# Tuning a minibinder against a DUF7673 protein

The target is a DUF7673 domain-containing protein from Acetobacteraceae, or possibly one domain of it: MNEEAQKSLSNLISLSYGNDKYQICIKDFLLSWWDEVTFGIFDMHRLSCLDDEKRKDISNVFSYLCLTGFIYPSQSTPYFEKLERLANWEWENREELRTGEHIYG

The starting design is a 67-residue minibinder: MKKPTPEEAREIMQRVKRARGYLLGDDEDRTPENIAEGKRLAAELEAEMADYVDPEFEAFRRELERL

In silico complex, binder last:
Amino acid sequence: MNEEAQKSLSNLISLSYGNDKYQICIKDFLLSWWDEVTFGIFDMHRLSCLDDEKRKDISNVFSYLCLTGFIYPSQSTPYFEKLERLANWEWENREELRTGEHIYG
Amino acid sequence: MKKPTPEEAREIMQRVKRARGYLLGDDEDRTPENIAEGKRLAAELEAEMADYVDPEFEAFRRELERL
Repeated sequence: MNEEAQKSLSNLISLSYGNDKYQICIKDFLLSWWDEVTFGIFDMHRLSCLDDEKRKDISNVFSYLCLTGFIYPSQSTPYFEKLERLANWEWENREELRTGEHIYG
Repeated sequence: MKKPTPEEAREIMQRVKRARGYLLGDDEDRTPENIAEGKRLAAELEAEMADYVDPEFEAFRRELERL
């Protein structure tokens, strides 16, 4: 992953820890990439709730994904573990995931 | 065939994501060592999932077919 995309991804991950409207938006974007079956598909219209700087960060990550053919986060990178921790945090905060209900399955 | 419990399904999916991180990541991170580890994890999961029906694992099988 190029340096600009890595910086944007790191910022987006740190912003995702919470339940404010903008945090849920960013988190849903990231977790749809991480595990769409568990966390759902991201609706791009929700990007209107973000300010310009947050949308720029999303654009940087999405551009990387588009140019690489939507590859998965590499196990050997620090952001794999960061995304895994974010997903675990969300799992603990979203009761329907713990009951075994499949959101999209 | 069996359906995994929610806890089993979570553990399965964590292991699937780790295997995906070795196999489906950026080309620069797909070294022969990383590919071998990802294949080892996937084979281990295939053996364990022989008795289960799980749609998330079926999606993973489809990803592996594209490799």

The site includes an aromatic region around target Trp34, Phe39 and Trp91, the acidic Asp35 and Glu84, and a loop running from Ile71 to Thr77. The binder meets it with helix 1, the loop after that helix, and part of helix 3. All structures and binding effects described here are computed, and would need to be confirmed by experiment.

Each trial changes the incumbent, meaning the best design so far, and is judged against it. Changed residues always belong to the binder, and the partners they touch belong to the target.

## Helix 1 and the loop that follows it

Trial 1 changes Arg20 to Met, Gly21 to Thr, Leu24 to Met and Glu28 to Val. Arg20 rests against target Tyr72, Gly21 and Leu24 form backbone-to-backbone hydrogen bonds with Gln75 and Tyr72 respectively, and Glu28 grazes Met1. Predicted affinity falls sharply, and the variant has no reliable bound position. A branched threonine may crowd the close backbone approach that glycine allows, but this change is not tested alone.

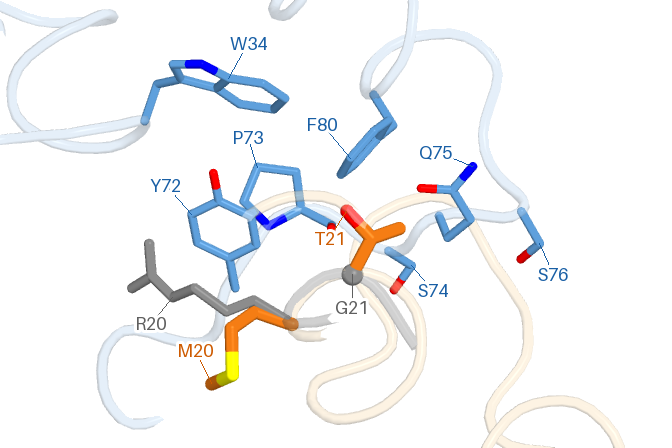
Gly21 to Thr and Arg20 to Met, laid onto the incumbent's pose, with old side chains gray, new ones orange, and target residues such as Tyr72 and Gln75 blue. Each close-up shows one of several predicted models, with close polar atoms joined by dashes; only those that persist from model to model count as bonds in the text.

Trial 2 changes only Arg18 to Leu. The arginine lies against target Phe80 and forms a salt bridge with Glu84. The result is a poorer predicted binder. Leu18 touches Gln75 instead, and although new contacts appear elsewhere, binder Gln14 and Gly21 lose their hydrogen bonds to the target. Arginine probably suits this spot because it can both cover an aromatic ring and pair with an acid.

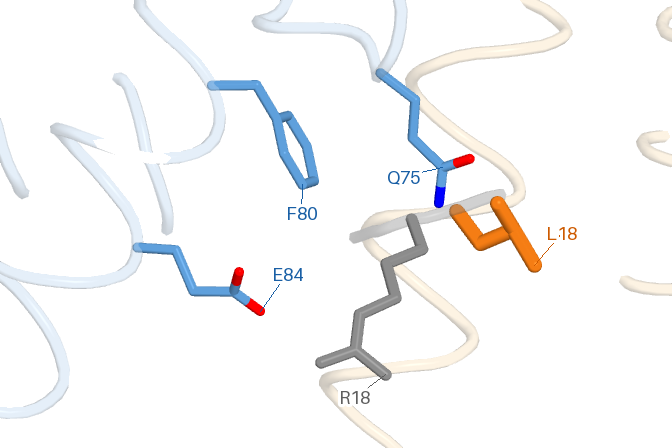
Arg18 to Leu, with target Gln75, Phe80 and Glu84.

Trial 3 combines Arg18 to Asn, Tyr22 to Pro, Asp26 to Met and Glu56 to His. Beyond Arg18's contacts, Tyr22 touches target Gln75, Glu56 touches Val37, and Asp26 sits against Ile71 while hydrogen bonding to Tyr64 and, through the backbone, Ser74. The set is computed to be strongly unfavorable, with no dependable complex. Proline may distort helix 1, and neither Asn18 nor Met26 keeps the original charge.

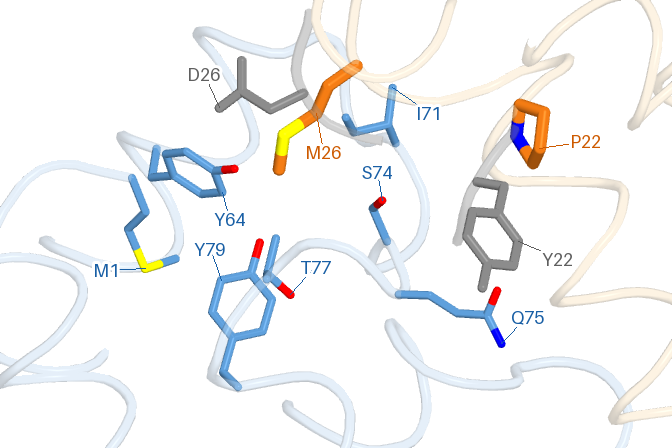
Asp26 to Met and Tyr22 to Pro, near target Tyr64, Ile71, Ser74 and Gln75.

Trial 4 changes Lys17 to Leu, Arg18 to Lys, Glu28 to Gln and Glu56 to Phe. Lys17 lies against target Trp34 and Tyr72 and pairs with Asp35, while its neighbor Arg18 pairs with Glu84. Predicted binding is much weaker, and the binder's placement is uncertain. One possible cost is that leucine offers Asp35 no polar partner.

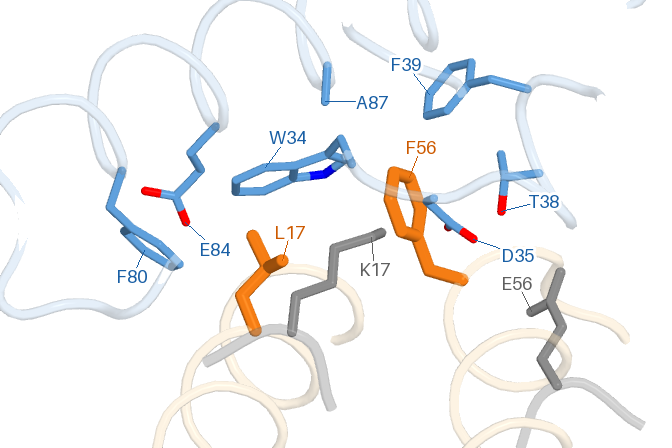
Lys17 to Leu and Glu56 to Phe, near target Trp34, Asp35 and Thr38.

Trial 5 changes Gly21 to Lys, Tyr22 to Trp, Glu28 to Lys and Glu56 to Leu. Gly21 and Tyr22 both engage target Gln75, while the glutamates lie by Met1 and Val37. The modelled interaction gets far weaker, leaving no trustworthy pose. As in trial 1, a side chain at position 21 may obstruct the target loop, though the other changes could be responsible.

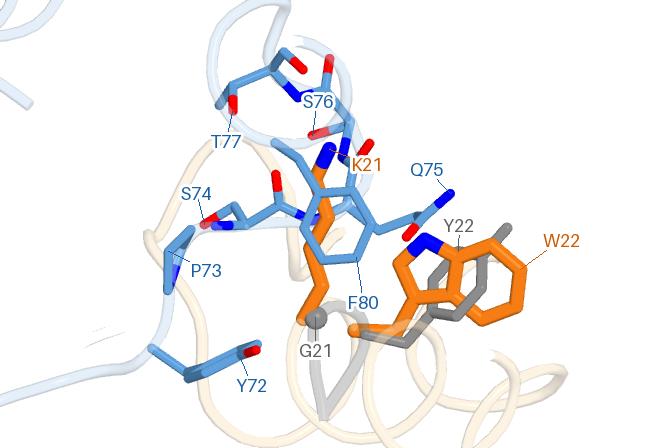
Gly21 to Lys and Tyr22 to Trp, overlaid on the incumbent's pose beside target Tyr72 through Thr77.

Trial 6 changes only Leu24 to Phe, where the binder's backbone hydrogen bonds to that of target Tyr72. Predicted affinity rises, and this variant replaces the starting design as the incumbent. Phe24 keeps the same bond and shows no clear new contact, so the contacts do not explain the gain.

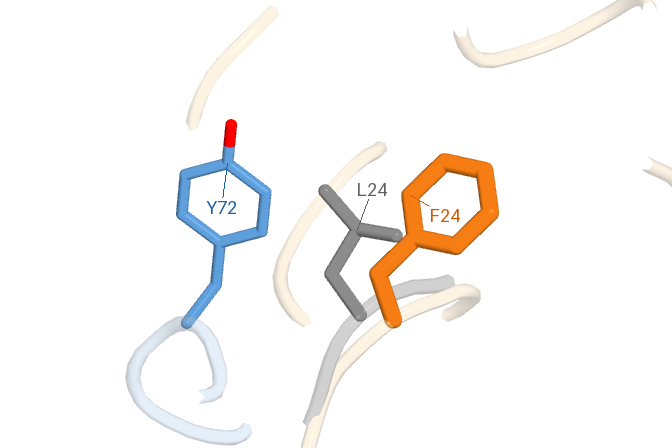
Leu24 to Phe, beside target Tyr72.

## The surface around target Asp35 and Trp91

Trial 7 changes Pro6 to Lys, Lys17 to Asn, Ala47 to Arg and Glu56 to Gln. In the incumbent, Pro6 and Ala47 have no consistent partner. Lys17 touches target Trp34 and forms a salt bridge with Asp35, while Glu56 touches Val37 and holds its own negative charge close to Asp35. The combination is computed to be favorable, and all four changes join Phe24 in the incumbent.

Lys6 now lies against target Trp91 and Arg98. Asn17 stays against Trp34 and hydrogen bonds to Asp35, and Gln56 hydrogen bonds to both Asp35 and Thr38. Arg47 still has no steady partner. Elsewhere, binder Ala9 gains contact with Trp91 and binder Met13 with Thr38 and Phe39, while binder Gln14 and Glu28 lose hydrogen bonds. Replacing a repelling acid with a hydrogen-bonding amide plausibly helps, as may the added packing, but no single change can take the credit.

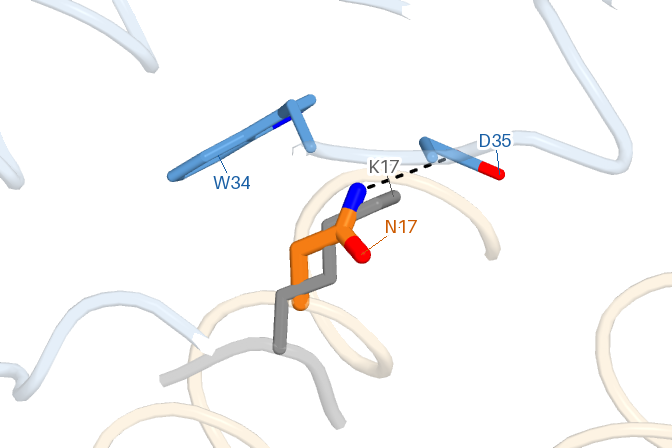
Lys17 to Asn, with target Trp34 and Asp35.

Trial 8 changes Pro4 to Val, Arg10 to Phe, Tyr22 to Ile and Gln56 to Arg. Pro4 makes no lasting contact, Arg10 hydrogen bonds to target Asn88 and leans on Trp91, Tyr22 touches Gln75, and Gln56 bonds to Asp35 and Thr38. Predicted binding is essentially unchanged, so the incumbent stays.

Phe10 packs against target Asn88 and Trp91, Ile22 still meets Gln75, and Arg56 reaches the backbone of Leu97 and Arg98. Binder Asp29 gains contacts with the target loop, while binder Met13 loses some packing and Asn17 loses its hydrogen bond. These gains and losses may cancel.

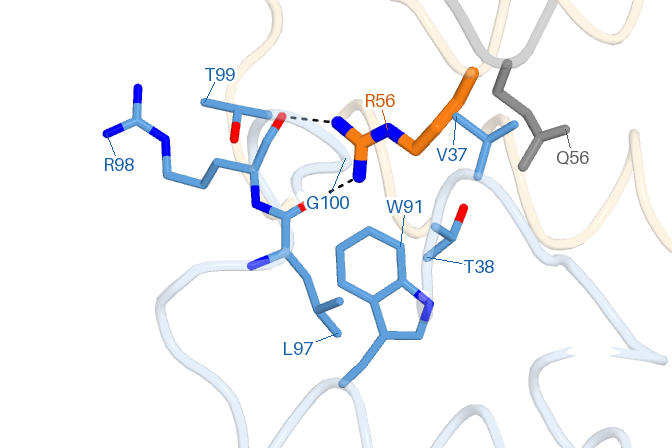
Gln56 to Arg, with target Val37, Thr38, Leu97 and Arg98.

Trial 9 changes Arg10 to Lys, Met13 to Gln, Arg18 to Glu and Asp26 to Lys. Met13 nestles among target Thr38, Phe39 and Trp91, and the other three bond to Asn88, Glu84 and Tyr64 respectively. This is a much poorer predicted binder, whose pose cannot be trusted. Glu18 would face the like-charged target Glu84, and Gln13 would bring a polar group to an aromatic patch, so several causes are plausible.

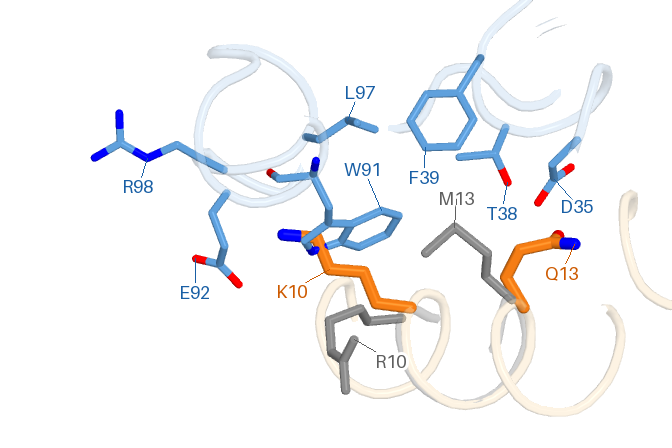
Met13 to Gln and Arg10 to Lys, placed on the incumbent's pose near target Thr38, Phe39 and Trp91.

## Around target Tyr72 and Phe80

Trial 10 changes Lys3 to Gln, Lys6 to Glu, Phe24 to Leu and Asp26 to Glu. Lys3 has no regular partner, Lys6 touches target Trp91 and Arg98, Phe24 now rests on Tyr72 as well as bonding to it, and Asp26 engages Tyr64, Ile71 and Ser74. Predicted affinity falls steeply.

Yet Glu6 forms a salt bridge with target Arg98, and Leu24 and Glu26 keep their predecessors' contacts. Binder Ala9 loses Trp91, however, and binder Met13 loses Thr38 and Phe39. That lost packing and the reversal of trial 6 may both contribute. A new salt bridge does not guarantee a better prediction.

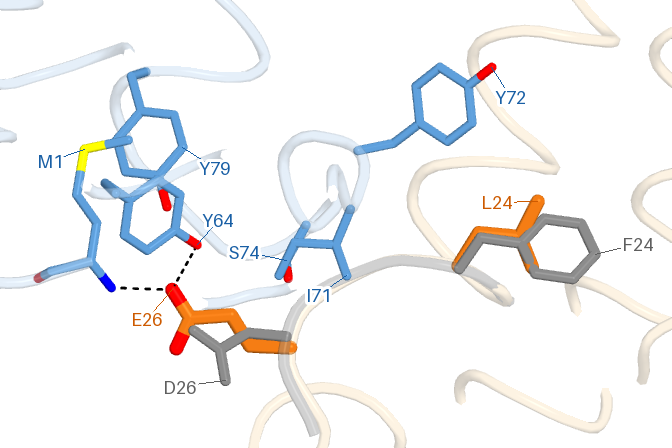
Asp26 to Glu and Phe24 to Leu, with target Tyr64, Ile71, Tyr72 and Ser74.

Trial 11 changes Pro4 to Leu, Phe24 to Met, Gln56 to Phe and Glu63 to Ala. Phe24 and Glu63 each touch and hydrogen bond to target Tyr72, while Gln56 bonds to Asp35 and Thr38. The modelled interaction gets much weaker, and no convincing complex emerges. The side chains of Phe56 and Ala63 cannot make the original hydrogen bonds, which may be part of the reason.

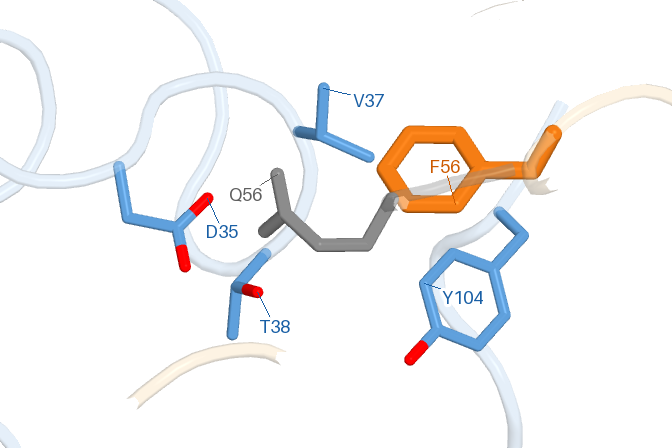
Gln56 to Phe, superimposed on the incumbent's pose near target Asp35, Val37, Thr38 and Tyr104.

Trial 12 changes only Arg18 to Met, at the contact with target Phe80 and Glu84. The change is computed to be highly unfavorable, with no reliable docking position. Methionine is long and flexible but uncharged. Together with the leucine of trial 2, this suggests that hydrophobic bulk cannot replace arginine's pairing with Glu84.

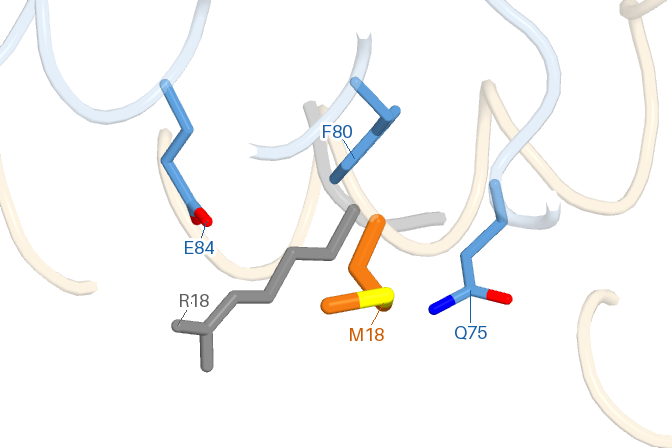
Arg18 to Met, with target Gln75, Phe80 and Glu84.

## The contact face of helix 1

Trial 13 changes Arg10 to Ile, Met13 to Leu, Arg18 to Lys and Arg20 to Met. These residues form a stripe running from target Asn88 and Trp91 to Phe80, Glu84 and Tyr72. Predicted binding is far weaker, and the bound arrangement is unresolved. Keeping a positive charge at position 18 is not enough in this combination, perhaps because the shorter Ile10 and Leu13 fit poorly around Trp91.

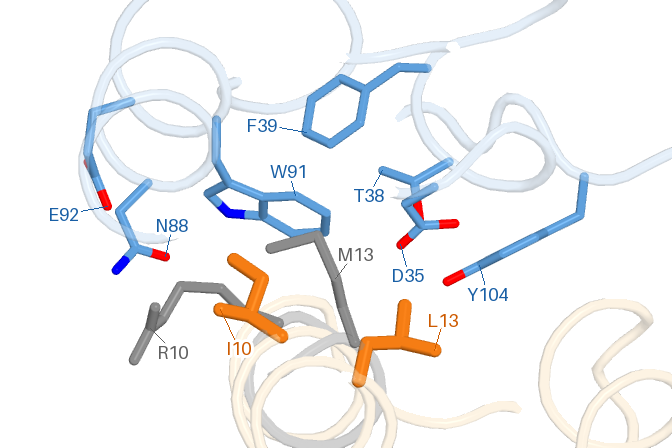
Met13 to Leu and Arg10 to Ile, laid onto the incumbent's pose near target Phe39, Asn88 and Trp91.

Trial 14 changes Pro4 to Gln, Arg10 to Tyr, Arg18 to Lys and Asp29 to Phe. The arginines bond to target Asn88 and Glu84, and Asp29 hydrogen bonds to Ser74 and Ser76. The variant is a far poorer predicted binder.

Tyr10 fits against target Thr38, Phe39 and Trp91 and bonds to Ala87 and Asn88, while Gln4 makes a backbone bond with His102. But Lys18 misses Phe80 and Glu84, Phe29 touches the serines without bonding to them, and binder Met13 and Asn17 lose Trp91 and Asp35 respectively. These losses probably outweigh the new contacts.

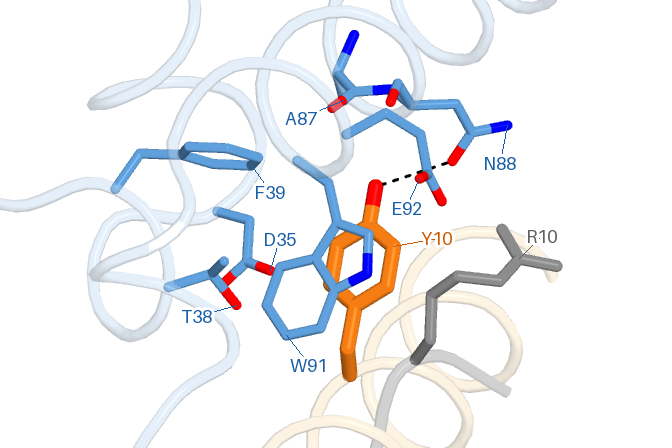
Arg10 to Tyr, with target Thr38, Phe39, Ala87, Asn88 and Trp91.

Trial 15 changes Arg10 to Phe, Asn17 to Leu, Arg20 to Gln and Glu63 to Leu. Arg10 meets target Asn88 and Trp91, Asn17 bonds to Asp35, and Arg20 and Glu63 both touch Tyr72. Predicted affinity falls a long way, with no well-defined pose. Phe10 also appears in the neutral trial 8, so suspicion leans toward the other changes, particularly the loss of polar partners for Asp35 and Tyr72.

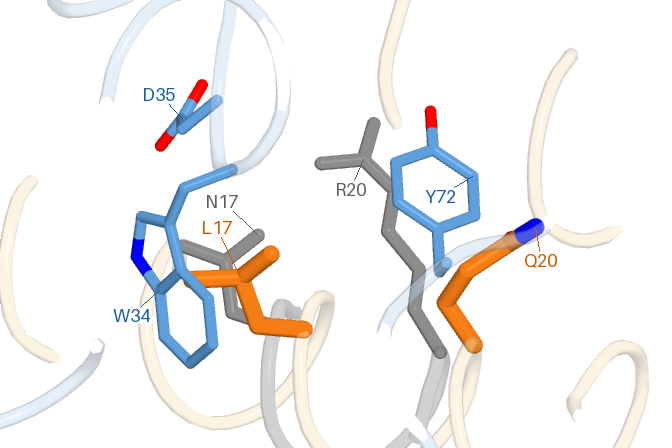
Asn17 to Leu and Arg20 to Gln, overlaid on the incumbent's pose with target Trp34, Asp35 and Tyr72.

Trial 16 changes Gln14 to Ser, Asn17 to Asp, Phe24 to Tyr and Ala59 to Gln. Gln14 only brushes target Glu84 and Asn88, as Ala59 does Val37, whereas Asn17 bonds to Asp35 and Phe24 to Tyr72. The modelled interaction gets very much weaker, and the binder cannot be placed with confidence. Repulsion between binder Asp17 and target Asp35 is a reasonable, though unisolated, explanation.

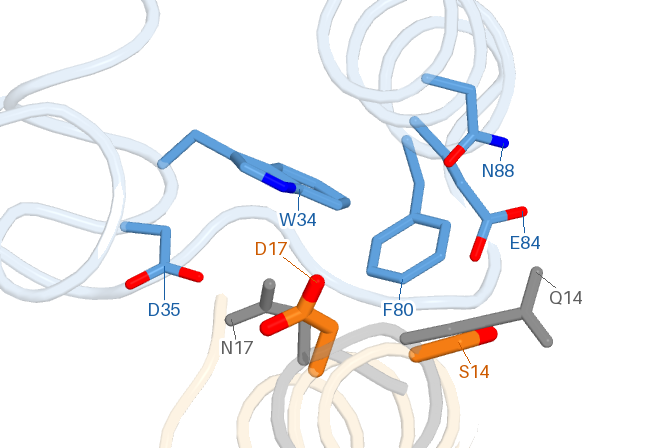
Asn17 to Asp and Gln14 to Ser, placed on the incumbent's pose near target Trp34, Asp35, Glu84 and Asn88.

## The whole interface

The best design overall is the incumbent from trial 7: MKKPTKEEAREIMQRVNRARGYLFGDDEDRTPENIAEGKRLAAELEREMADYVDPQFEAFRRELERL

It carries Leu24 to Phe from trial 6, plus Pro6 to Lys, Lys17 to Asn, Ala47 to Arg and Glu56 to Gln. Its predicted binding is far stronger than the starting design's, and its interface is modelled with confidence.

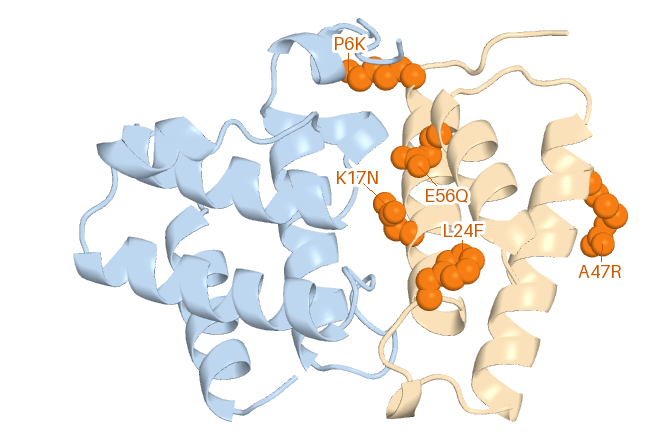
The final complex, with the target pale blue, the binder pale orange, and side chains that differ from the start as orange spheres.

The predictions most clearly favor arginine at binder position 18, against target Phe80 and Glu84, and phenylalanine over leucine at position 24, beside target Tyr72. Both preferences rest on single changes.

The other preferences come from combined changes and are less certain. The predictions favor neutral hydrogen-bonding side chains, binder Asn17 and Gln56, around target Asp35, and packing from binder Lys6, Ala9, Arg10 and Met13 around target Trp91. Along the target loop, they favor keeping the binder's small Gly21, its long Arg20, and the hydrogen-bonding Asp26, Asp29 and Glu63. There is some latitude, since a variant with Phe10, Ile22 and Arg56 fares about as well.

The predictions argue against swapping Arg18 for a hydrophobic residue and, more tentatively, against acids facing target Asp35 or Glu84, nonpolar side chains at binder positions 17 and 56, and bulk at 21 or proline at 22.